# Antibody Fv variants against a Sordariomycetes double-stranded RNA binding motif

The target is a double-stranded RNA binding motif from Sordariomycetes.

Target sequence: MSTTSSNASNNGQSWQDRLEELCQTTSIPSPSFQIVSDRRGGRTAWSSQVVVNGQSIAARFWYDGKNLNNAKEDAAEVALNYLLTTGLSYQAPLHAQKSW

Starting Fv, numbered sequentially along each chain: VH: QVQLVQSGAEVKKPGASVKVSCKASGYSLDQSSIHWVRQAPGQGLEWMGRISDYFDSKKYAPRLQDRVTMTRDTSTSTVYMELSSLRSEDTAVYYCARVEYLGGYLKFYWGQGTTVTVSS VL: DVVMTQSPLSLPVTLGQPASISCKSSQSVFTGFNFGGLNWFQQRPGQSPRRLIYEVSNRDSGVPDRFSGSGSGTDFTLKISRVEAEDVGVYYCMQLNVQPLTFGQGTRLEIK

In silico complex, binder last:
């Protein structure tokens, strides 16, 4: 099974590490992760949200409890891809608010 | 491998609206955004805005934000850009561009462009 | 908004000679490992833009090695070591770090 191509091939950094580096490099607050759970049919599934640049971003998938770090990795990957493909919009609200 | 096919040329009168479509063909992942960029005759490129697959998130250029609307139809892999209250200076070629982050790289794919002519 | 200022805006070049295009940003553009940032696009007459350079200095797939990018902070440069006839077109720098995304004004390269 060759399904682990997205993070291992880049530079050995996890998605969480890459997201943290983006935040530090751009002087925005470090990402804040929250674990969420959902119980269905006697099983508990786990996922994560990450708050970065004022945006709450959810992981794509749900995981069993043994794979909580994978939930955070999923959320970090989504957050990083979102920020990189759209650009950062961090400065606009502060400037607009202050100029009143 | 991803191709973006835009709708055909349009001729409009001042005050009208135009809606340009951009359809992605090939495999499309949830790790991308569609940006709209226009180019008036003999002029440079102007970013109009973008729409992301994540939470249907949208951002418009401040100069255009009260006249532009972007929407997405995921069932057809199509993004729409609508510009209202058209003026002659809106005459331009309108491009969609897909930006995706795969394998540690940002990739750009451009549509062929849609010519919009605004004349009285 | 981050303003991207290109110079020159018109660049006549003798075939086979080098060309250099400057792009200056009004704010620092991020230059991390595999991190977006300063991109260069080529637009040949009648065509859609095509990316040449990503992340300041990396050539995109299929881009000849006569194209190179360099720079950091607010000052960036695209160089063509030996201009060929197929290089005629307009060149744009673009930042993809901060919304709204912004392009330079474009540099029109011509063979004189």
């Amino acid at each position: 099974m060759s399904t682990t191509s997205s993070n291992a091939s880049n530079n050995g950094q996890s998605w969480q590490d890459r997201l943290e580096e983006l935040c530090q490099t751009t002087s925005i607050p470090s990402p804040s992760f929250q674990i969420v759970s959902d119980r269905r049919g006697g099983r508990t599934a786990w996922s994560s949200q990450v708050v970065v640049n004022g945006q709450s971003i959810a992981a794509r998938f749900w995981y069993d409890g043994k794979n909580l770090n994978n939930a955070k990795e999923d959320a970090a990957e989504v957050a990083l891809n979102y920020l990189l493909t759209t650009g950062l919009s961090y400065q606009a609200p502060l400037h607009a608010q202050k100029s009143w | 491998q991803v191709q973006l096919v835009q709708s055909g040329a349009e001729v409009k009168k001042p005050g009208a609206s135009v809606k340009v479509s951009c359809k992605a063909s090939g495999y499309s992942l949830d790790q991308s955004s569609i940006h709209w960029v226009r180019q008036a005759p003999g002029q440079g490129l102007e970013w109009m805005g973008r729409i992301s697959d994540y939470f249907d998130s949208k951002k418009y250029a401040p100069r255009l934000q009260d006249r532009v609307t972007m929407t997405r139809d995921t069932s057809t892999s199509t993004v729409y850009m609508e510009l209202s209250s058209l003026r002659s200076e809106d005459t331009a070629v309108y491009y969609c561009a897909r930006v995706e982050y795969l394998g540690g790289y940002l990739k750009f794919y451009w549509g062929q462009g849609t010519t919009v002519t605004v004349s009285s | 908004d981050v303003v991207m200022t290109q110079s020159p805006l018109s660049l006549p070049v003798t075939l086979g000679q080098p060309a250099s295009i400057s792009c200056k940003s009004s704010q620092s553009v991020f230059t991390g490992f595999n991190f977006g940032g300063l991109n260069w696009f080529q637009q040949r007459p009648g065509q859609s833009p095509r990316r040449l350079i990503y992340e300041v200095s990396n050539r995109d797939s299929g881009v000849p090695d006569r194209f190179s990018g360099s720079g950091s902070g607010t000052d960036f440069t695209l160089k063509i070591s030996r201009v060929e006839a197929e290089d005629v077109g307009v060149y744009y720098c673009m930042q993809l770090n901060v919304q709204p995304l912004t392009f330079g004004q474009g540099t029109r390269l011509e063979i004189k």

The effect of each mutation, like every structure described here, is computed rather than measured.

1. Our model estimates that VH S33L/F55W/K59F diminishes binding relative to the starting Fv, which remains the parent sequence. In the parent, VH S33 hydrogen-bonds to target T85, VH F55 rests against target I57 and Y82, and VH K59 grazes target S89. The variant cannot be placed reliably. Larger side chains may crowd T85 or Y82, but no single mutation can be blamed.

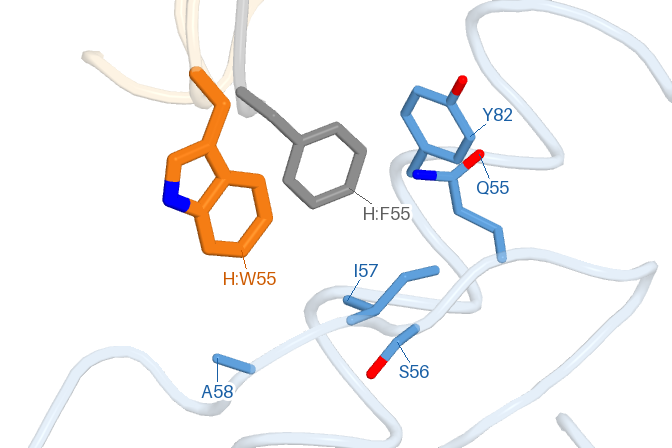
VH F55W overlaid on the parent pose, with the old side chain in gray, the new one in orange and target residues, including I57 and Y82, in blue. Dashes in these pictures mark polar contacts in a single prediction; the description keeps to bonds found in a majority of the models.

2. Under VH S33Y/F55V/G104N, interaction with the target is predicted to be disfavoured, and the parent sequence stays. VH G104 has no steady contact to lose, whereas the other two positions meet target T85, I57 and Y82. No dependable pose emerges, though a second setback with a bulky residue at VH 33 suggests limited room beside T85.

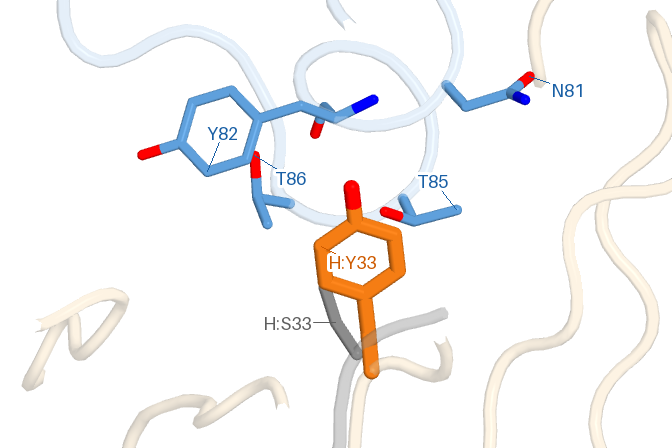
VH S33Y overlaid on the parent pose, near target N81, Y82, T85 and T86.

3. The VH F55I variant's predicted binding outperforms that of the parent sequence. Isoleucine keeps the contacts with target I57 and Y82 and adds target V78, so a branched aliphatic side chain may fit this hydrophobic patch better than a flat ring. Next door, VH Y54 leaves Y82 to lie against target R60 and hydrogen-bond to the backbone of target A59. The mutation is carried forward.

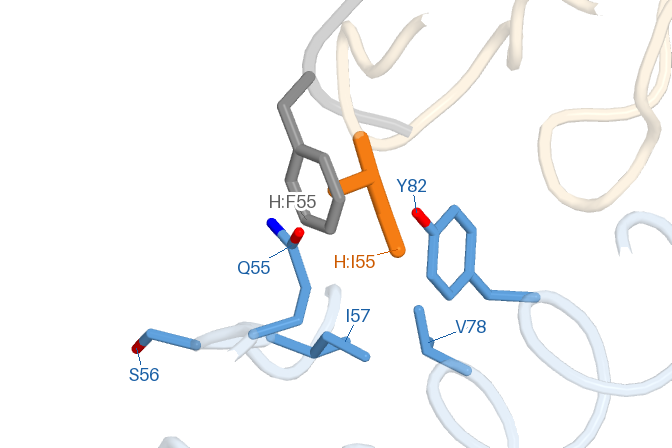
VH F55I with target I57, V78 and Y82.

4. Following VH D56M/Y101Q with VL Q99N, the target is expected to be bound far worse than by the parent sequence, which is retained. VH D56 has no steady contact, but VH Y101 covers target W15, N81 and L84, and VL Q99 hydrogen-bonds to the backbone of target G87 and L88. The variant's placement is uncertain. Losing the aromatic ring and shortening the glutamine are both plausible costs.

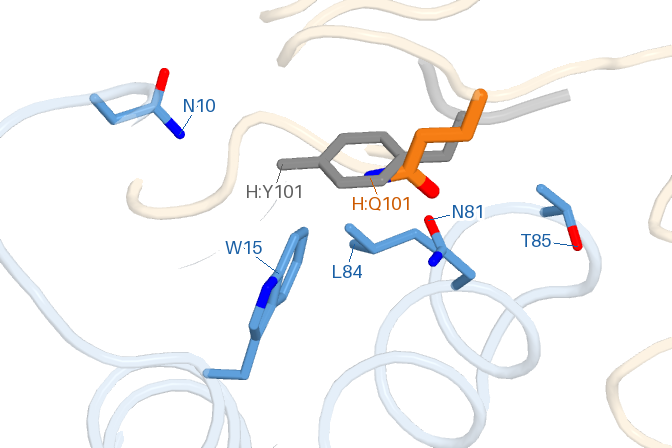
VH Y101Q overlaid on the parent pose, near target W15, N81 and L84.

5. Our model estimates that VL F30N/N34W/N97W leaves binding about the same, so the parent sequence stands. VL N30 gives up the phenylalanine's packing against target T25 and T26, while VL W34 settles onto target L22 and L84. VL W97 keeps the backbone hydrogen bond to target L88 and adds packing there, but VH Y54 loses its bond to target A59. The gains and losses may cancel.

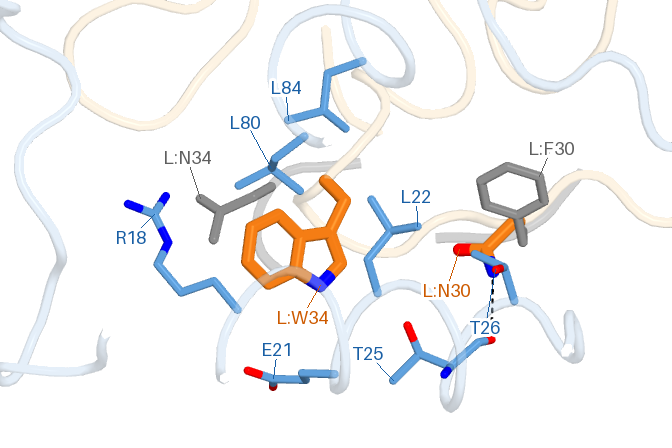
VL F30N/N34W near target L22, T25, T26 and L84, with the parent overlaid on the variant's pose.

6. Under VH V99H, interaction with the target is predicted to be disfavoured, and valine is kept. VH V99 sits against target T85, and the histidine variant has no reliable pose. Since this mutation stands alone, the loss belongs to it. The larger, more polar ring probably suits this spot less well than a compact hydrophobic group.

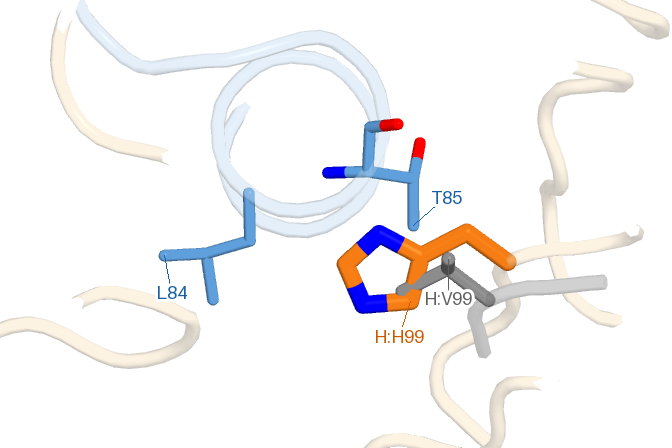
VH V99H with target L84 and T85.

7. The VH S33A/K58V variant outperforms the parent sequence in modelled binding and replaces it. VH A33 still touches target T85 without the serine's hydrogen bond, so that bond appears dispensable. VH 58 has no steady contact before or after. Elsewhere, VH Y54 trades target A59 and R60 for N81 and Y82, and VL Q99 gains a hydrogen bond to the backbone of target T86. Alanine is the mutation at the interface, but its contribution is not isolated.

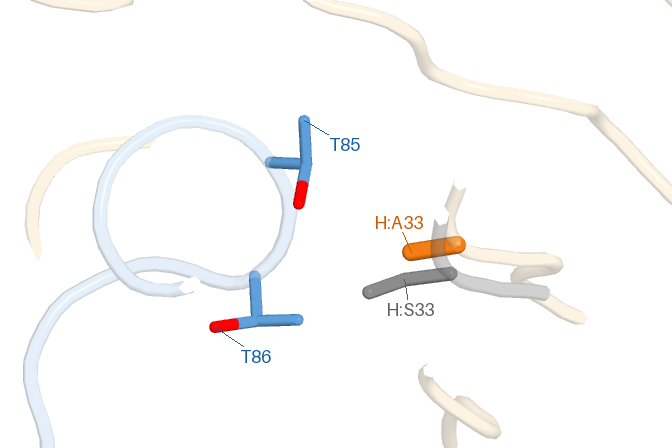
VH S33A with target T85 and T86.

8. Following VH V99I/E100Y, the target is expected to be bound far worse than by the parent sequence, and neither mutation is kept. In the parent, VH V99 presses on target T85 and VH E100 only brushes it. Both replacements add bulk, which again could mean crowding around T85, although there is no trustworthy pose to confirm it.

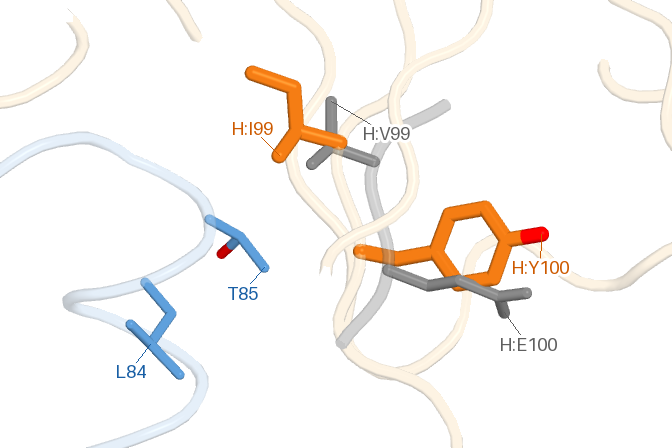
VH V99I/E100Y with target L84 and T85.

9. Our model estimates that VL L96T/Q99R greatly diminishes binding, leaving the parent sequence in place. VL L96 makes only glancing contacts, but VL Q99 forms hydrogen bonds along target T86, G87, L88 and S89. The variant's position is unresolved. A long, charged arginine may be unable to reproduce that network, though the threonine could also contribute.

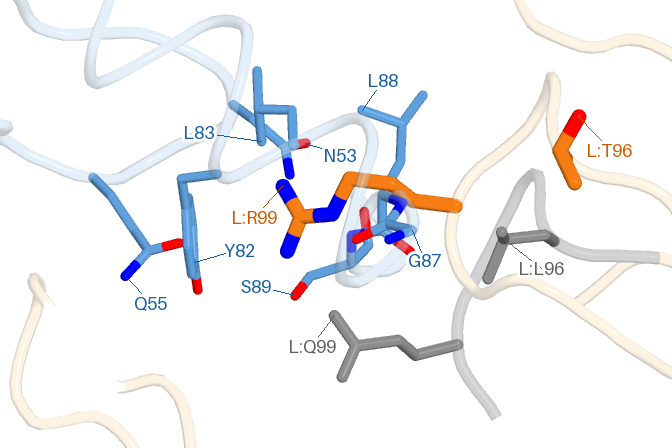
VL L96T/Q99R overlaid on the parent pose, near target Y82, G87, L88 and S89.

10. Under VH Y101H/L106W, interaction with the target is predicted to be strongly disfavoured, and the pair is dropped. VH Y101 lies against target W15, N81 and L84 and hydrogen-bonds to target R18, whereas histidine only skims N81. VH W106 keeps the leucine's contacts with target L84 and T85, but the pose shifts and VL Q99 loses its bond to target S89. The lost tyrosine contacts, the tryptophan's bulk or both may be responsible.

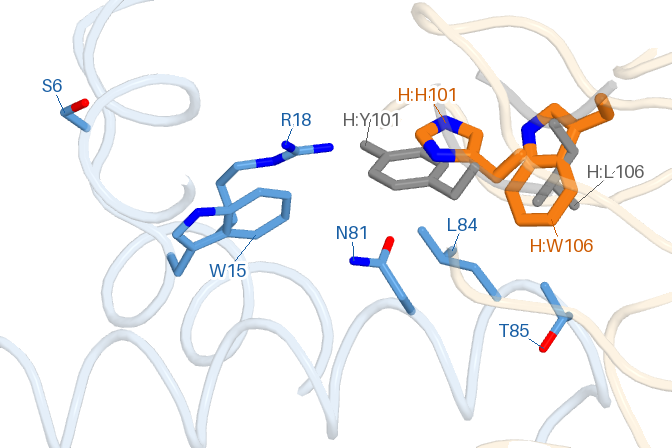
VH Y101H/L106W with target W15, R18, N81, L84 and T85.

11. The design combining VH S57D with VL L101Y underperforms the parent sequence in predicted binding and is set aside. Like serine, VH D57 touches and hydrogen-bonds to target Y82. VL Y101 adds hydrogen bonds to the backbone of target T86 and G87, where leucine has no steady contact. The contacts therefore do not explain the decline.

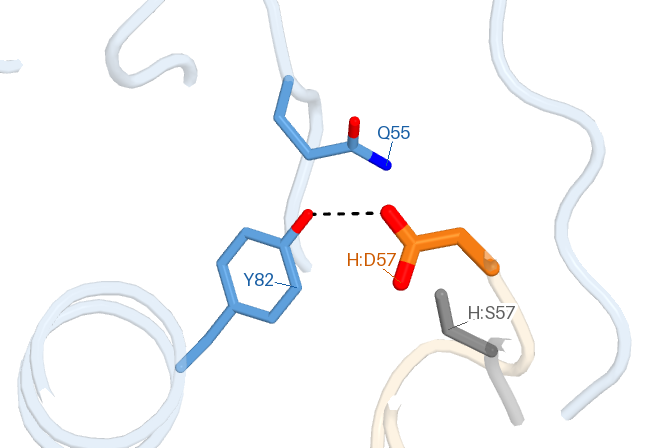
VH S57D with target Q55 and Y82.

12. Following VH R50S/S57V with VL L96I, the target is expected to be bound about as well as by the parent sequence, which stays. Both VH positions lose their hydrogen bonds to target Y82, although VH V57 still leans on that residue. Packing against target T86 thins, and VL I96 makes the same light contacts as leucine. The bonds to Y82 seem inessential, at least in this combination.

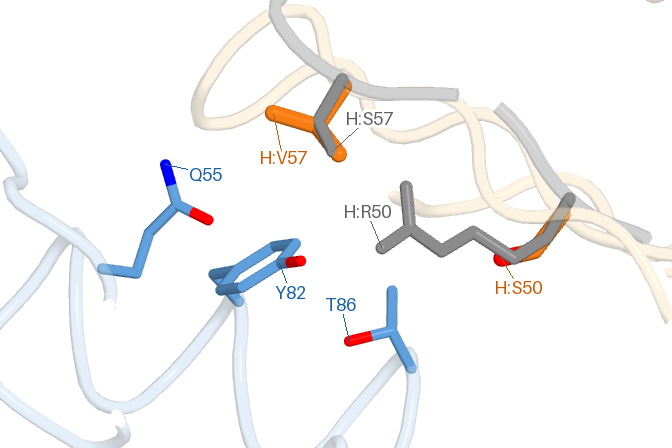
VH R50S/S57V with target Q55, Y82 and T86.

13. Our model estimates that VH D30T with VL F33K/N97S boosts binding, and this design becomes the parent sequence. VH 30 has no steady contact either way, and VL S97 preserves the backbone bond to target L88. VL K33 gives up packing against target R18 and E21 and merely grazes target N11. Among other rearrangements, VH Y54, VH I55 and VL L96 pick up target R60, V78 and T86, respectively. The benefit may be indirect and cannot be assigned to one mutation.

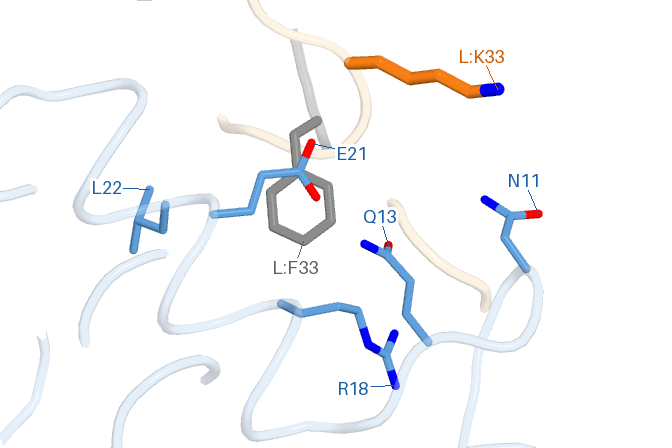
VL F33K with target N11, R18 and E21.

14. Under VH Q31N with VL F35E/V98P, interaction with the target is predicted to be strongly disfavoured, so the parent sequence is unchanged. All three positions lose their packing: VH 31 against target N81, VL 35 against target E21, L22 and T25, and VL 98 against target Y90. The pose moves, and the backbone bond between VL S97 and target L88 breaks. Glutamate may be repelled by target E21, and proline may distort its own loop.

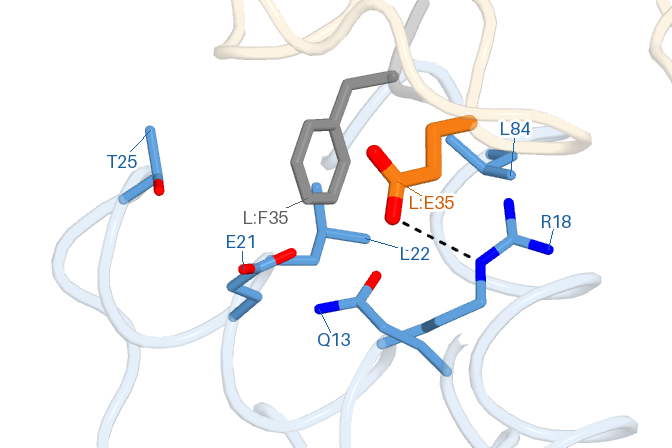
VL F35E with target R18, E21, L22, T25 and L84.

15. The design pairing VH S57W with VL Q99H falls far short of the parent sequence in computed binding and is not adopted. In the parent, VH S57 hydrogen-bonds to target Y82, and VL Q99 runs along target T86, G87 and L88. With no reliable pose, the cause is uncertain. Tryptophan may be too large, or histidine may lack the glutamine's reach and flexibility.

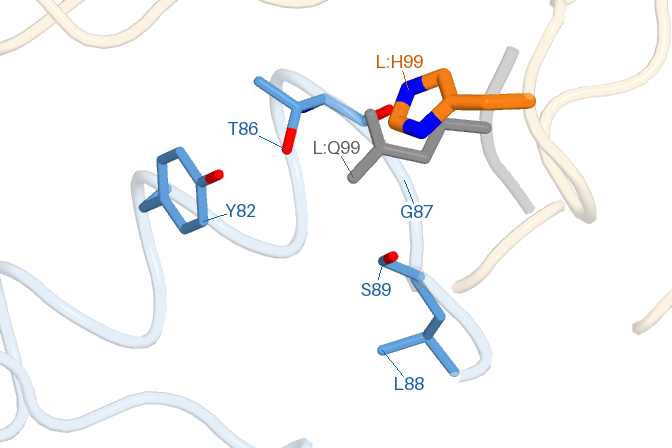
VL Q99H overlaid on the parent pose, near target T86, G87, L88 and S89.

16. Following VH Y54L with VL Q99N, the target is expected to be bound far worse than by the parent sequence, which is kept. VH Y54 engages target A59, R60 and V78, and VL Q99 engages target T86 through L88. In the shifted pose, neither replacement holds a steady contact. Leucine lacks the tyrosine's hydroxyl and asparagine is one carbon shorter than glutamine, so both may fail to reach the target backbone.

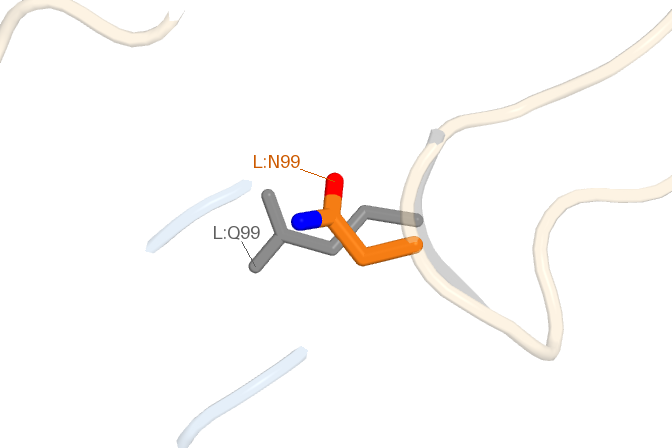
VL Q99N with the parent overlaid on the variant's pose and no target residue near enough to draw.

Design 13 is the best overall, with predicted binding far better than that of the start and a moderately confident modelled interface. It carries VH D30T/S33A/F55I/K58V and VL F33K/N97S.

Final sequence: VH: QVQLVQSGAEVKKPGASVKVSCKASGYSLTQSAIHWVRQAPGQGLEWMGRISDYIDSVKYAPRLQDRVTMTRDTSTSTVYMELSSLRSEDTAVYYCARVEYLGGYLKFYWGQGTTVTVSS VL: DVVMTQSPLSLPVTLGQPASISCKSSQSVFTGKNFGGLNWFQQRPGQSPRRLIYEVSNRDSGVPDRFSGSGSGTDFTLKISRVEAEDVGVYYCMQLSVQPLTFGQGTRLEIK

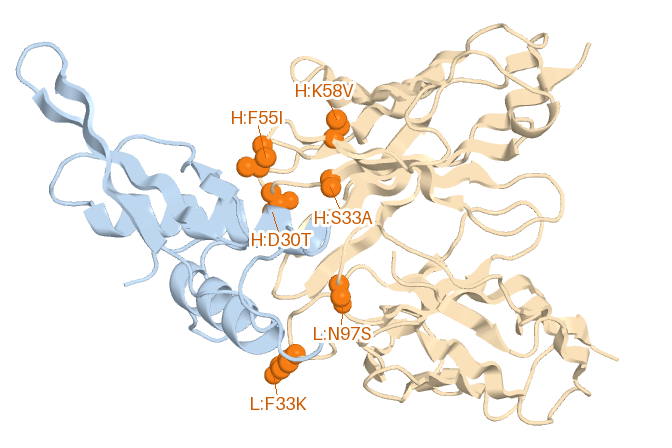
The final complex, with the target in pale blue, the Fv in pale orange and side chains that differ from the start as orange spheres.

The predictions favour a binder that fits closely around the target helix bearing N81, Y82, L84 and T85. Beside T85, they favour compact side chains, alanine at VH 33 and valine at VH 99, while VH H35 hydrogen-bonds to the target backbone and VH L106 adds packing. At the target patch of I57, V78 and Y82, they prefer isoleucine to phenylalanine at VH 55, the only gain traced to a single mutation.

They also favour keeping aromatic residues at VH 54, VH 101 and VL 35, and glutamine at VL 99 against the target loop at G87 and L88, although this evidence comes from combined mutations. VL 97 bonds through its backbone and accepts varied side chains. The changes to avoid are added bulk around target T85, loss of those aromatic contacts and replacement of VL Q99. Extra hydrogen bonds alone do not ensure better predicted binding.